Client: The target is tRNA (adenine(22)-N(1))-methyltransferase from Eubacteriales.

Target sequence: MNGASDFSLDNRLALCADFVRDGAKVADIGTDHAYLPVWLCRIGRCDTAIAADINPLPLERGIETINNSGLNNRIEARLSNGLEKISGDEADDIVIAGMGGELISQIIENWEFSKDRSKHFILQPMTKSEELMRWLFANGFSVIKRDCCTAANKCYTVILAEYSGEVRTVSESDLYLYGLDPKNNPMHRRFIEGCVRRLLKQAKGNPVCAETARILEESFK

Starting minibinder: MKMKDLSGWSKEQLEKELAKVQAQFSRMFKRFMNLESDDSDEEHVQKNKQYNKYIDLIEEALEEA

A model of the two together, with the target as the first chain:
Amino acid sequence: MNGASDFSLDNRLALCADFVRDGAKVADIGTDHAYLPVWLCRIGRCDTAIAADINPLPLERGIETINNSGLNNRIEARLSNGLEKISGDEADDIVIAGMGGELISQIIENWEFSKDRSKHFILQPMTKSEELMRWLFANGFSVIKRDCCTAANKCYTVILAEYSGEVRTVSESDLYLYGLDPKNNPMHRRFIEGCVRRLLKQAKGNPVCAETARILEESFK
Amino acid sequence: MKMKDLSGWSKEQLEKELAKVQAQFSRMFKRFMNLESDDSDEEHVQKNKQYNKYIDLIEEALEEA
Repeated sequence: MNGASDFSLDNRLALCADFVRDGAKVADIGTDHAYLPVWLCRIGRCDTAIAADINPLPLERGIETINNSGLNNRIEARLSNGLEKISGDEADDIVIAGMGGELISQIIENWEFSKDRSKHFILQPMTKSEELMRWLFANGFSVIKRDCCTAANKCYTVILAEYSGEVRTVSESDLYLYGLDPKNNPMHRRFIEGCVRRLLKQAKGNPVCAETARILEESFK
Repeated sequence: MKMKDLSGWSKEQLEKELAKVQAQFSRMFKRFMNLESDDSDEEHVQKNKQYNKYIDLIEEALEEA
């Protein structure tokens, strides 16, 4: 008996699923076991999906999940380095979860169809969410909504972005705060408290980190 | 699934409960994914949320224990 199971849709993936538009063609980048695309199709959110991974072994596990769910005709497993093997008409909503914020930015930047106003990007950075936010605003993407969750006693953020053509420079504090309400939402507060701890460790000799941490602390008081 | 009051539980008790609940969650999820569950999709979504909530509570208690 496996007391710790890897067969589940944890809060992190469930929040990503909540952001997917009803009826969308979804591509799940770095799908691992394909739990998210199978879930989306099983609950009727999506008719079809692409489960993509750069690594053959995780993709083989995803194929097994797809086969066992009876969804072989609706979900295609695809070996792909990010979005490289995904054409624009195959996906309306793109999920990129479980990766560092800089890698997520690179995957979006490298895709020739990313600057399409009909596309939704559902992004869950494991690290450097502020650098992902900086990249999005600098490259004409708008953040439509954002939320946070806990999984395995760590707090994560999920960002919904779309191309709007509007390039923005935002404050250092807004790279963390934009789309969140830590004063009134305990989960957003927990996420921002984590950001403050990281910024304070970086603050010696870096007045921008120190000032940013101070502003973030005021945001949940 | 039934969330228990974790007040006063030892680290060992919490670890055992976490392992038990994770196994239950995995079996429930696998049955749903394999088309072996009688639950409606809506019922399954709610059960999934309940399991994740309880696991969060147990993990929080473990951090404090």

Consultant: Every structure and outcome here is a computational prediction, untested by experiment.

Client: What does F29L do in the binder's first helix?

Consultant: It is predicted to bind far worse. F29 sits against the target's F7, S8, L9, Y35 and W39, and with leucine no reliable pose emerges. A smaller, nonaromatic side chain probably fills this largely hydrophobic site poorly.

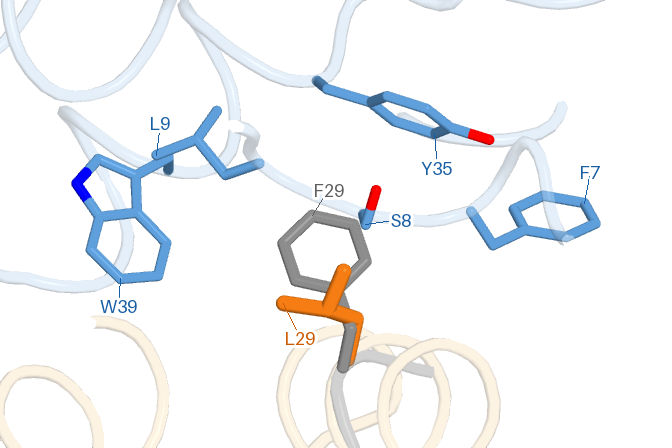
F29L overlaid on the earlier pose, with the old side chain gray, the new one orange, and target residues F7, S8, L9, Y35 and W39 blue. The close-ups each come from a single predicted structure, whose polar contacts are dashed; the discussion ignores those that don't recur across predictions.

Client: And M33F/D56Q, one replacement in each helix?

Consultant: The modelled interaction gets weaker. M33 touches the target's V38, while D56 hydrogen-bonds to its N11 and T150. The variant cannot be placed with confidence, and either replacement could be responsible.

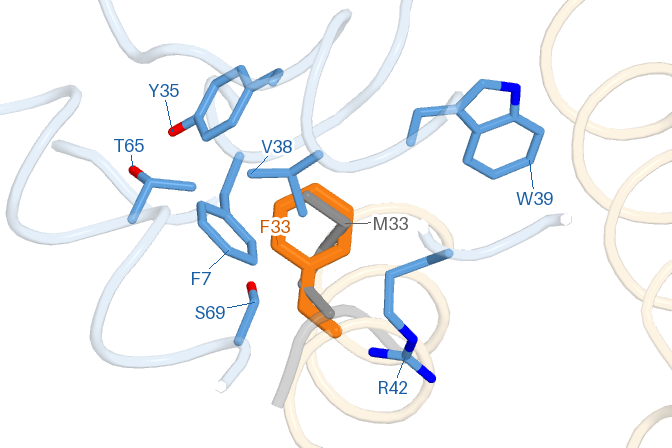
M33F near target residues Y35, V38, W39 and R42.

Client: What about L35G, in the loop between the helices?

Consultant: This is predicted to bind better and becomes the reference. Leucine rests on the target's R42 and S69, whereas glycine only grazes R42. The binder's M33 gains a backbone hydrogen bond to R42, and its N34 meets target N68. However, binder D41 loses its salt bridge to R42, and binder E59 its hydrogen bond to target N153. Glycine's flexibility may let the loop settle more comfortably.

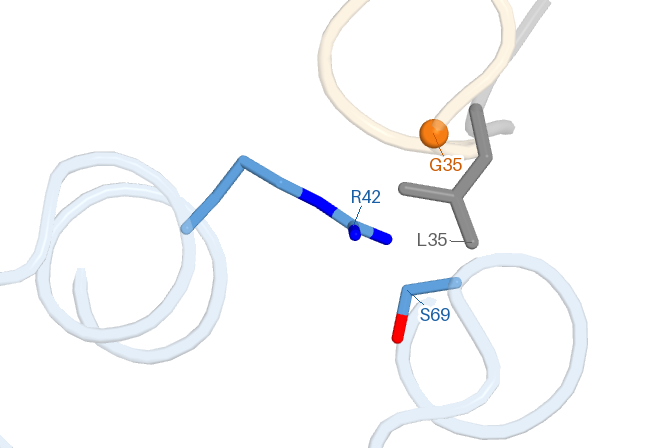
L35G beside target residues R42 and S69.

Client: How does F25Y fare in the first helix?

Consultant: The modelled interaction gets much weaker. F25 lies against the target's S8, and tyrosine leaves the pose uncertain. Its added hydroxyl may lack room or a hydrogen-bonding partner.

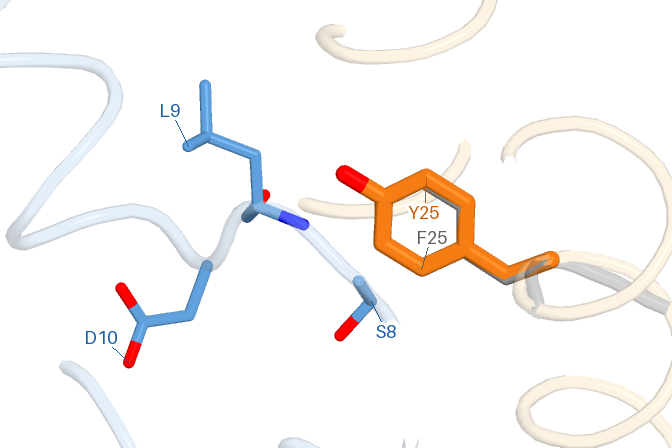
F25Y overlaid on the earlier pose, near target residues S8, L9 and D10.

Client: Does E59M, in the second helix, change anything?

Consultant: It is predicted to bind far worse. Glutamate only brushes the target's A152 and N153. Methionine packs against A152, while binder V45 loses contact with target W39. These modest shifts don't explain so large a drop.

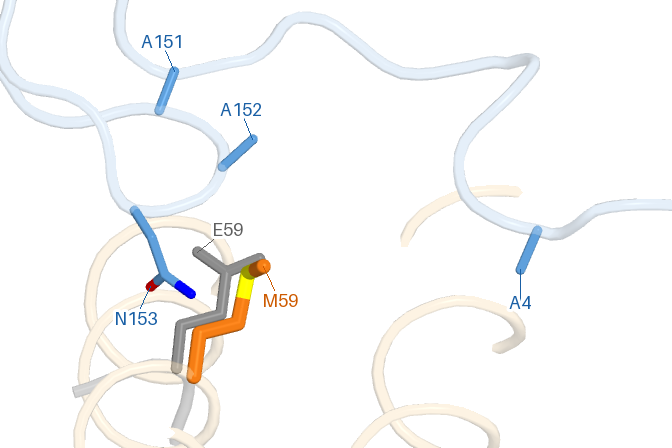
E59M near target residues A152 and N153.

Client: What happens with N34F/D41V?

Consultant: The modelled interaction gets much stronger, so both are carried into the reference. At the end of the first helix, N34 touches only the target's N68, but phenylalanine also reaches its F7 and S69. In the second helix, valine replaces aspartate against target I43. Binder F32 loses a backbone hydrogen bond to target R42. Broader packing and a nonpolar partner for I43 could both help, but this round cannot separate them.

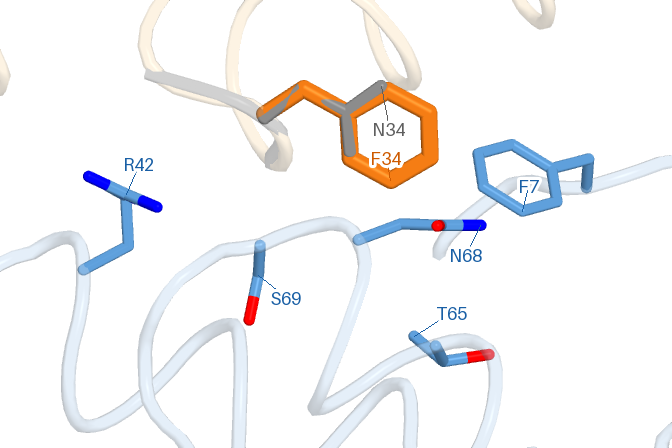
N34F near target residues F7, N68 and S69.

Client: And F29L/N48I?

Consultant: That pair is predicted to bind far worse, with no dependable pose. In the reference, F29 occupies its hydrophobic site and N48, on the second helix, touches the target's W39. F29L alone was already very damaging, so this says little about isoleucine.

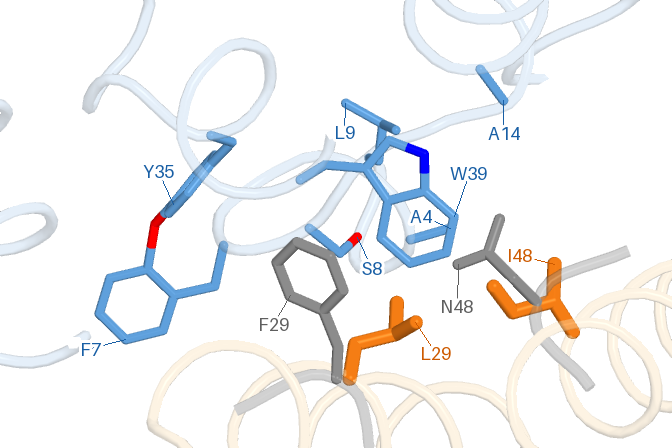
F29L/N48I near target residues F7, L9, Y35 and W39.

Client: What does F29Y give?

Consultant: A much weaker modelled interaction. Tyrosine keeps the ring that lies between the target's F7, L9, Y35 and W39, yet the complex has no convincing arrangement. The site seems sensitive to even an extra hydroxyl.

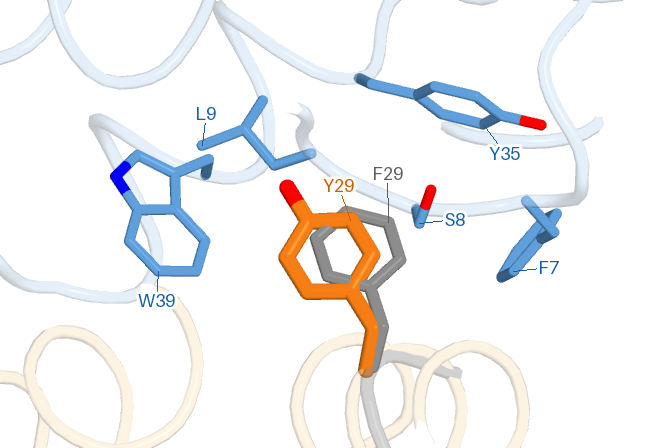
F29Y overlaid on the earlier pose, among target residues F7, S8, L9, Y35 and W39.

Client: How about H44A/E60D, both in the second helix?

Consultant: The pair is predicted to bind better and joins the reference. Histidine leans on the target's W39, which alanine scarcely reaches. Aspartate keeps glutamate's salt bridge to target R190. Alanine favors helices, and a shorter acid might hold the bridge more firmly, but the contacts show no clear source for the gain.

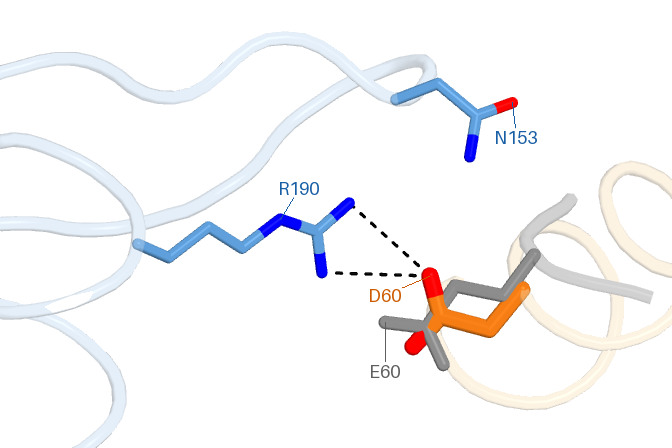
E60D near target residues N153 and R190.

Client: What comes of M33W?

Consultant: The modelled interaction weakens sharply. M33 now nestles against the target's Y35, V38 and W39, with its backbone bonded to R42. Tryptophan yields no trustworthy pose, perhaps because its rigid rings cannot fit where a flexible chain does.

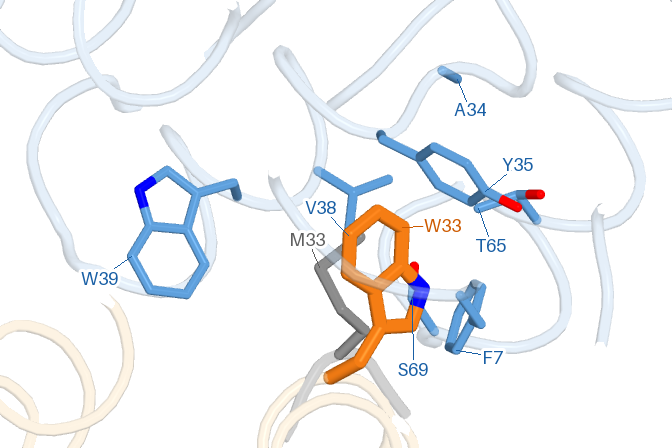
M33W near target residues Y35, V38 and W39.

Client: And F29D/N52H?

Consultant: It is predicted to bind far worse, and its placement is unreliable. Aspartate would put a charge into F29's hydrophobic site. Histidine replaces a second-helix asparagine that hydrogen-bonds to the backbone of the target's L9 and N11. Either could be costly.

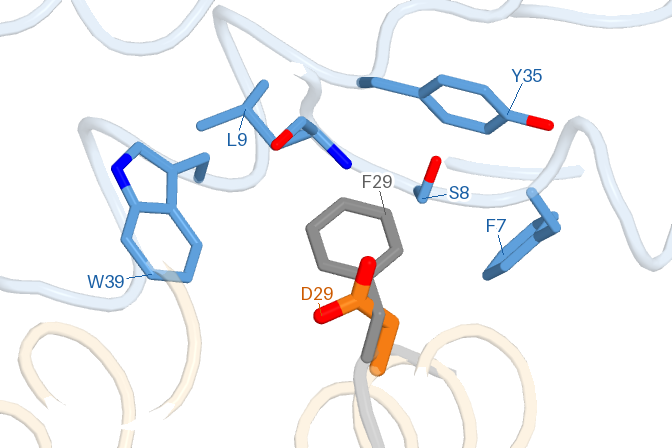
F29D overlaid on the earlier pose, among target residues F7, S8, L9, Y35 and W39.

Client: What about E59T/E63D, near the binder's C-terminus?

Consultant: It is predicted to bind about as well, and the reference stays. Threonine still touches the target's A152 but lacks E59's hydrogen bonds to A152 and N153. Aspartate bonds to N153, which E63 hardly reaches. Elsewhere, binder D56 gains packing against target T150, and binder S26 loses its bond to the backbone of target F7. Gains and losses may cancel.

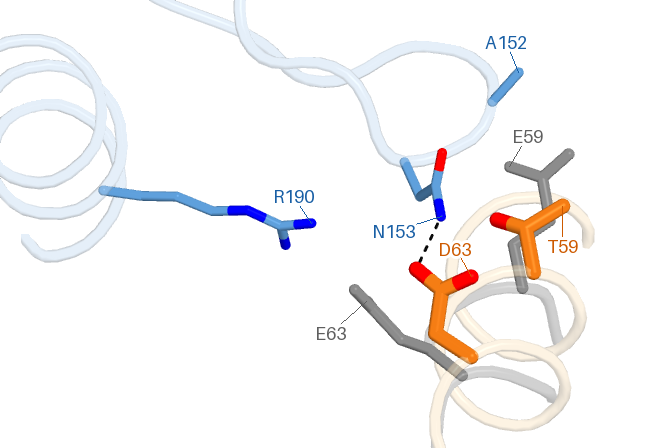
E59T/E63D near target residues A152, N153 and R190.

Client: How does S26F/F29Y do?

Consultant: The modelled interaction gets far weaker, with no credible pose. Phenylalanine's side chain cannot make S26's hydrogen bond from the first helix to the target's F7 backbone. But F29Y was harmful by itself, so the effect of S26F remains unclear.

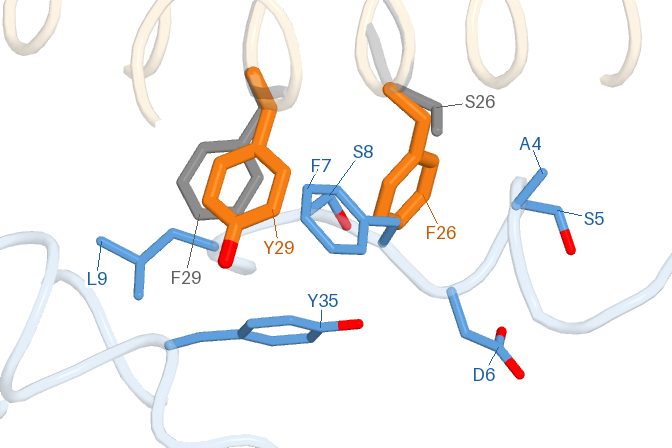
S26F/F29Y overlaid on the earlier pose, near target residues F7, S8, L9 and Y35.

Client: And F29Y alone, on the current reference?

Consultant: Again it is predicted to bind far worse, though this time there is a pose to read. Tyrosine keeps contact with the target's F7, S8, L9 and W39, but trades packing against Y35 for a hydrogen bond to its backbone. That bond apparently does not repay the cost of accommodating the hydroxyl.

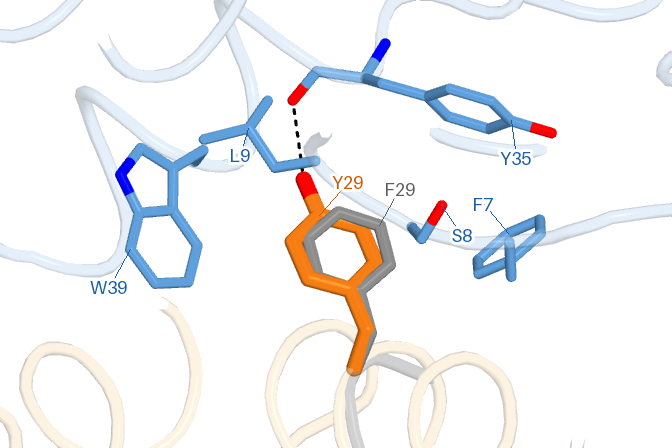
F29Y among target residues F7, S8, L9, Y35 and W39.

Client: What does F34N/V45F do?

Consultant: It weakens the modelled interaction. Asparagine keeps the target's N68 but gives up F7 and S69, and binder S26 loses its hydrogen bond to F7. At position 45 in the second helix, phenylalanine touches target W39 just as valine does. Lost packing or added bulk could be to blame.

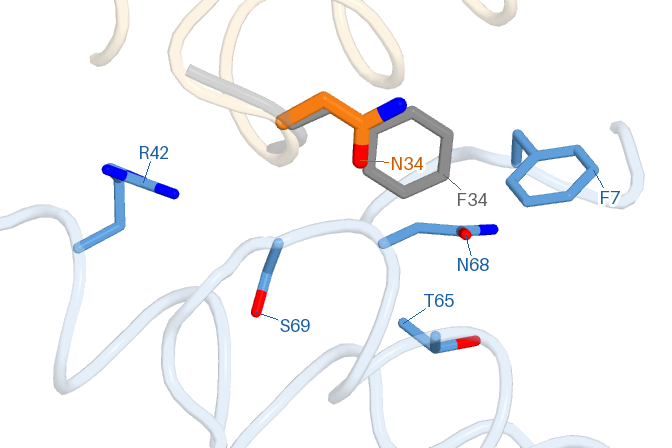
F34N near target residues F7, N68 and S69.

Client: And M33L/G35F?

Consultant: The modelled interaction is essentially unchanged, so neither is kept. Leucine touches the target's V38, W39 and R42, but loses methionine's contact with Y35 and the backbone bond to R42. Phenylalanine in the loop packs against R42, which glycine only skims. The loop can evidently hold a large residue, at least in this pairing.

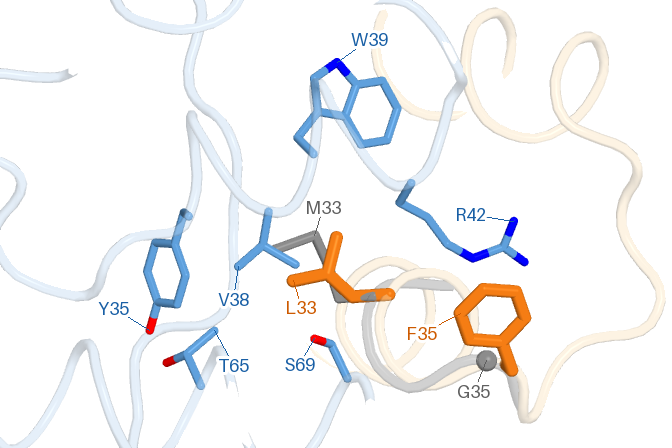
M33L/G35F near target residues Y35, V38, W39 and R42.

Client: What about F34N/D60E?

Consultant: It is predicted to bind much like the reference, which stays. Asparagine again gives up the target's F7 and S69, glutamate only grazes its N153 and R190 in place of the salt bridge, and binder E59 stops packing against target A152. The contacts don't explain why this costs so little. It cautions against crediting the earlier gains to F34 or D60 alone.

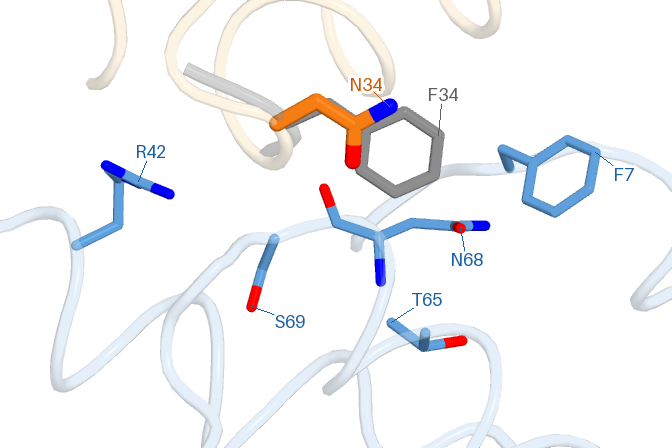
F34N near target residues F7, R42, N68 and S69.

Client: How does F29M/V45F fare?

Consultant: It is predicted to bind worse. Methionine keeps the target's F7 and W39 but loses S8, L9 and Y35. F45 reaches target I43 as well as W39. The binder's A44 gains contact with W39, while its M33 and N48 lose theirs. Poorer filling at 29 and crowding at 45 are both plausible causes.

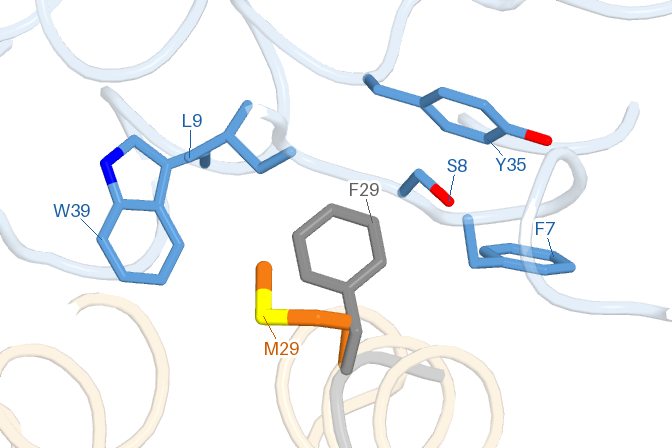
F29M among target residues F7, S8, L9, Y35 and W39.

Client: Which design comes out best overall?

Consultant: The one carrying N34F/L35G/D41V/H44A/E60D. It has a confidently modelled interface and is predicted to bind far better than the start.

Final sequence: MKMKDLSGWSKEQLEKELAKVQAQFSRMFKRFMFGESDDSVEEAVQKNKQYNKYIDLIEDALEEA

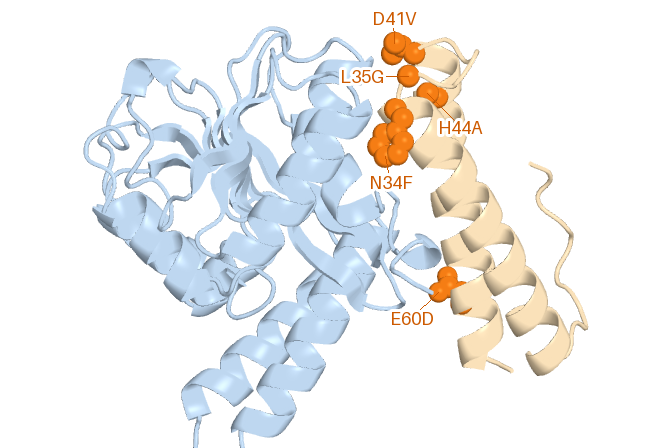
The final complex, with the target pale blue, the binder pale orange and the side chains that differ from the start as orange spheres.

Client: So what does this target want from a binder?

Consultant: Above all, the predictions favor phenylalanine at binder position 29, set among the target's F7, S8, L9, Y35 and W39. They also favor phenylalanine over tyrosine at 25, beside target S8, and a flexible aliphatic chain such as methionine at 33, against target V38 and W39. The best design extends this nonpolar patch with F32, F34, V41 and V45, which together cover the target's F7, W39 and I43. Glycine is favored over leucine at 35, and alanine at 44 comes with an improved design, though it is never tested alone.

Polar contacts complete the modelled interface. Binder S26 bonds to the target's F7 backbone, N48 and N52 to its L9 backbone, D56 to its N11 and T150, and E59 to its A152 and N153, while D60 pairs with its R190. Their individual worth is less certain, and some can be lost or traded with little predicted cost.

The predictions argue against every replacement tried at 29, tyrosine at 25, tryptophan at 33 and methionine at 59. Phenylalanine at 33 or 45 is also suspect, though each appears only alongside another replacement.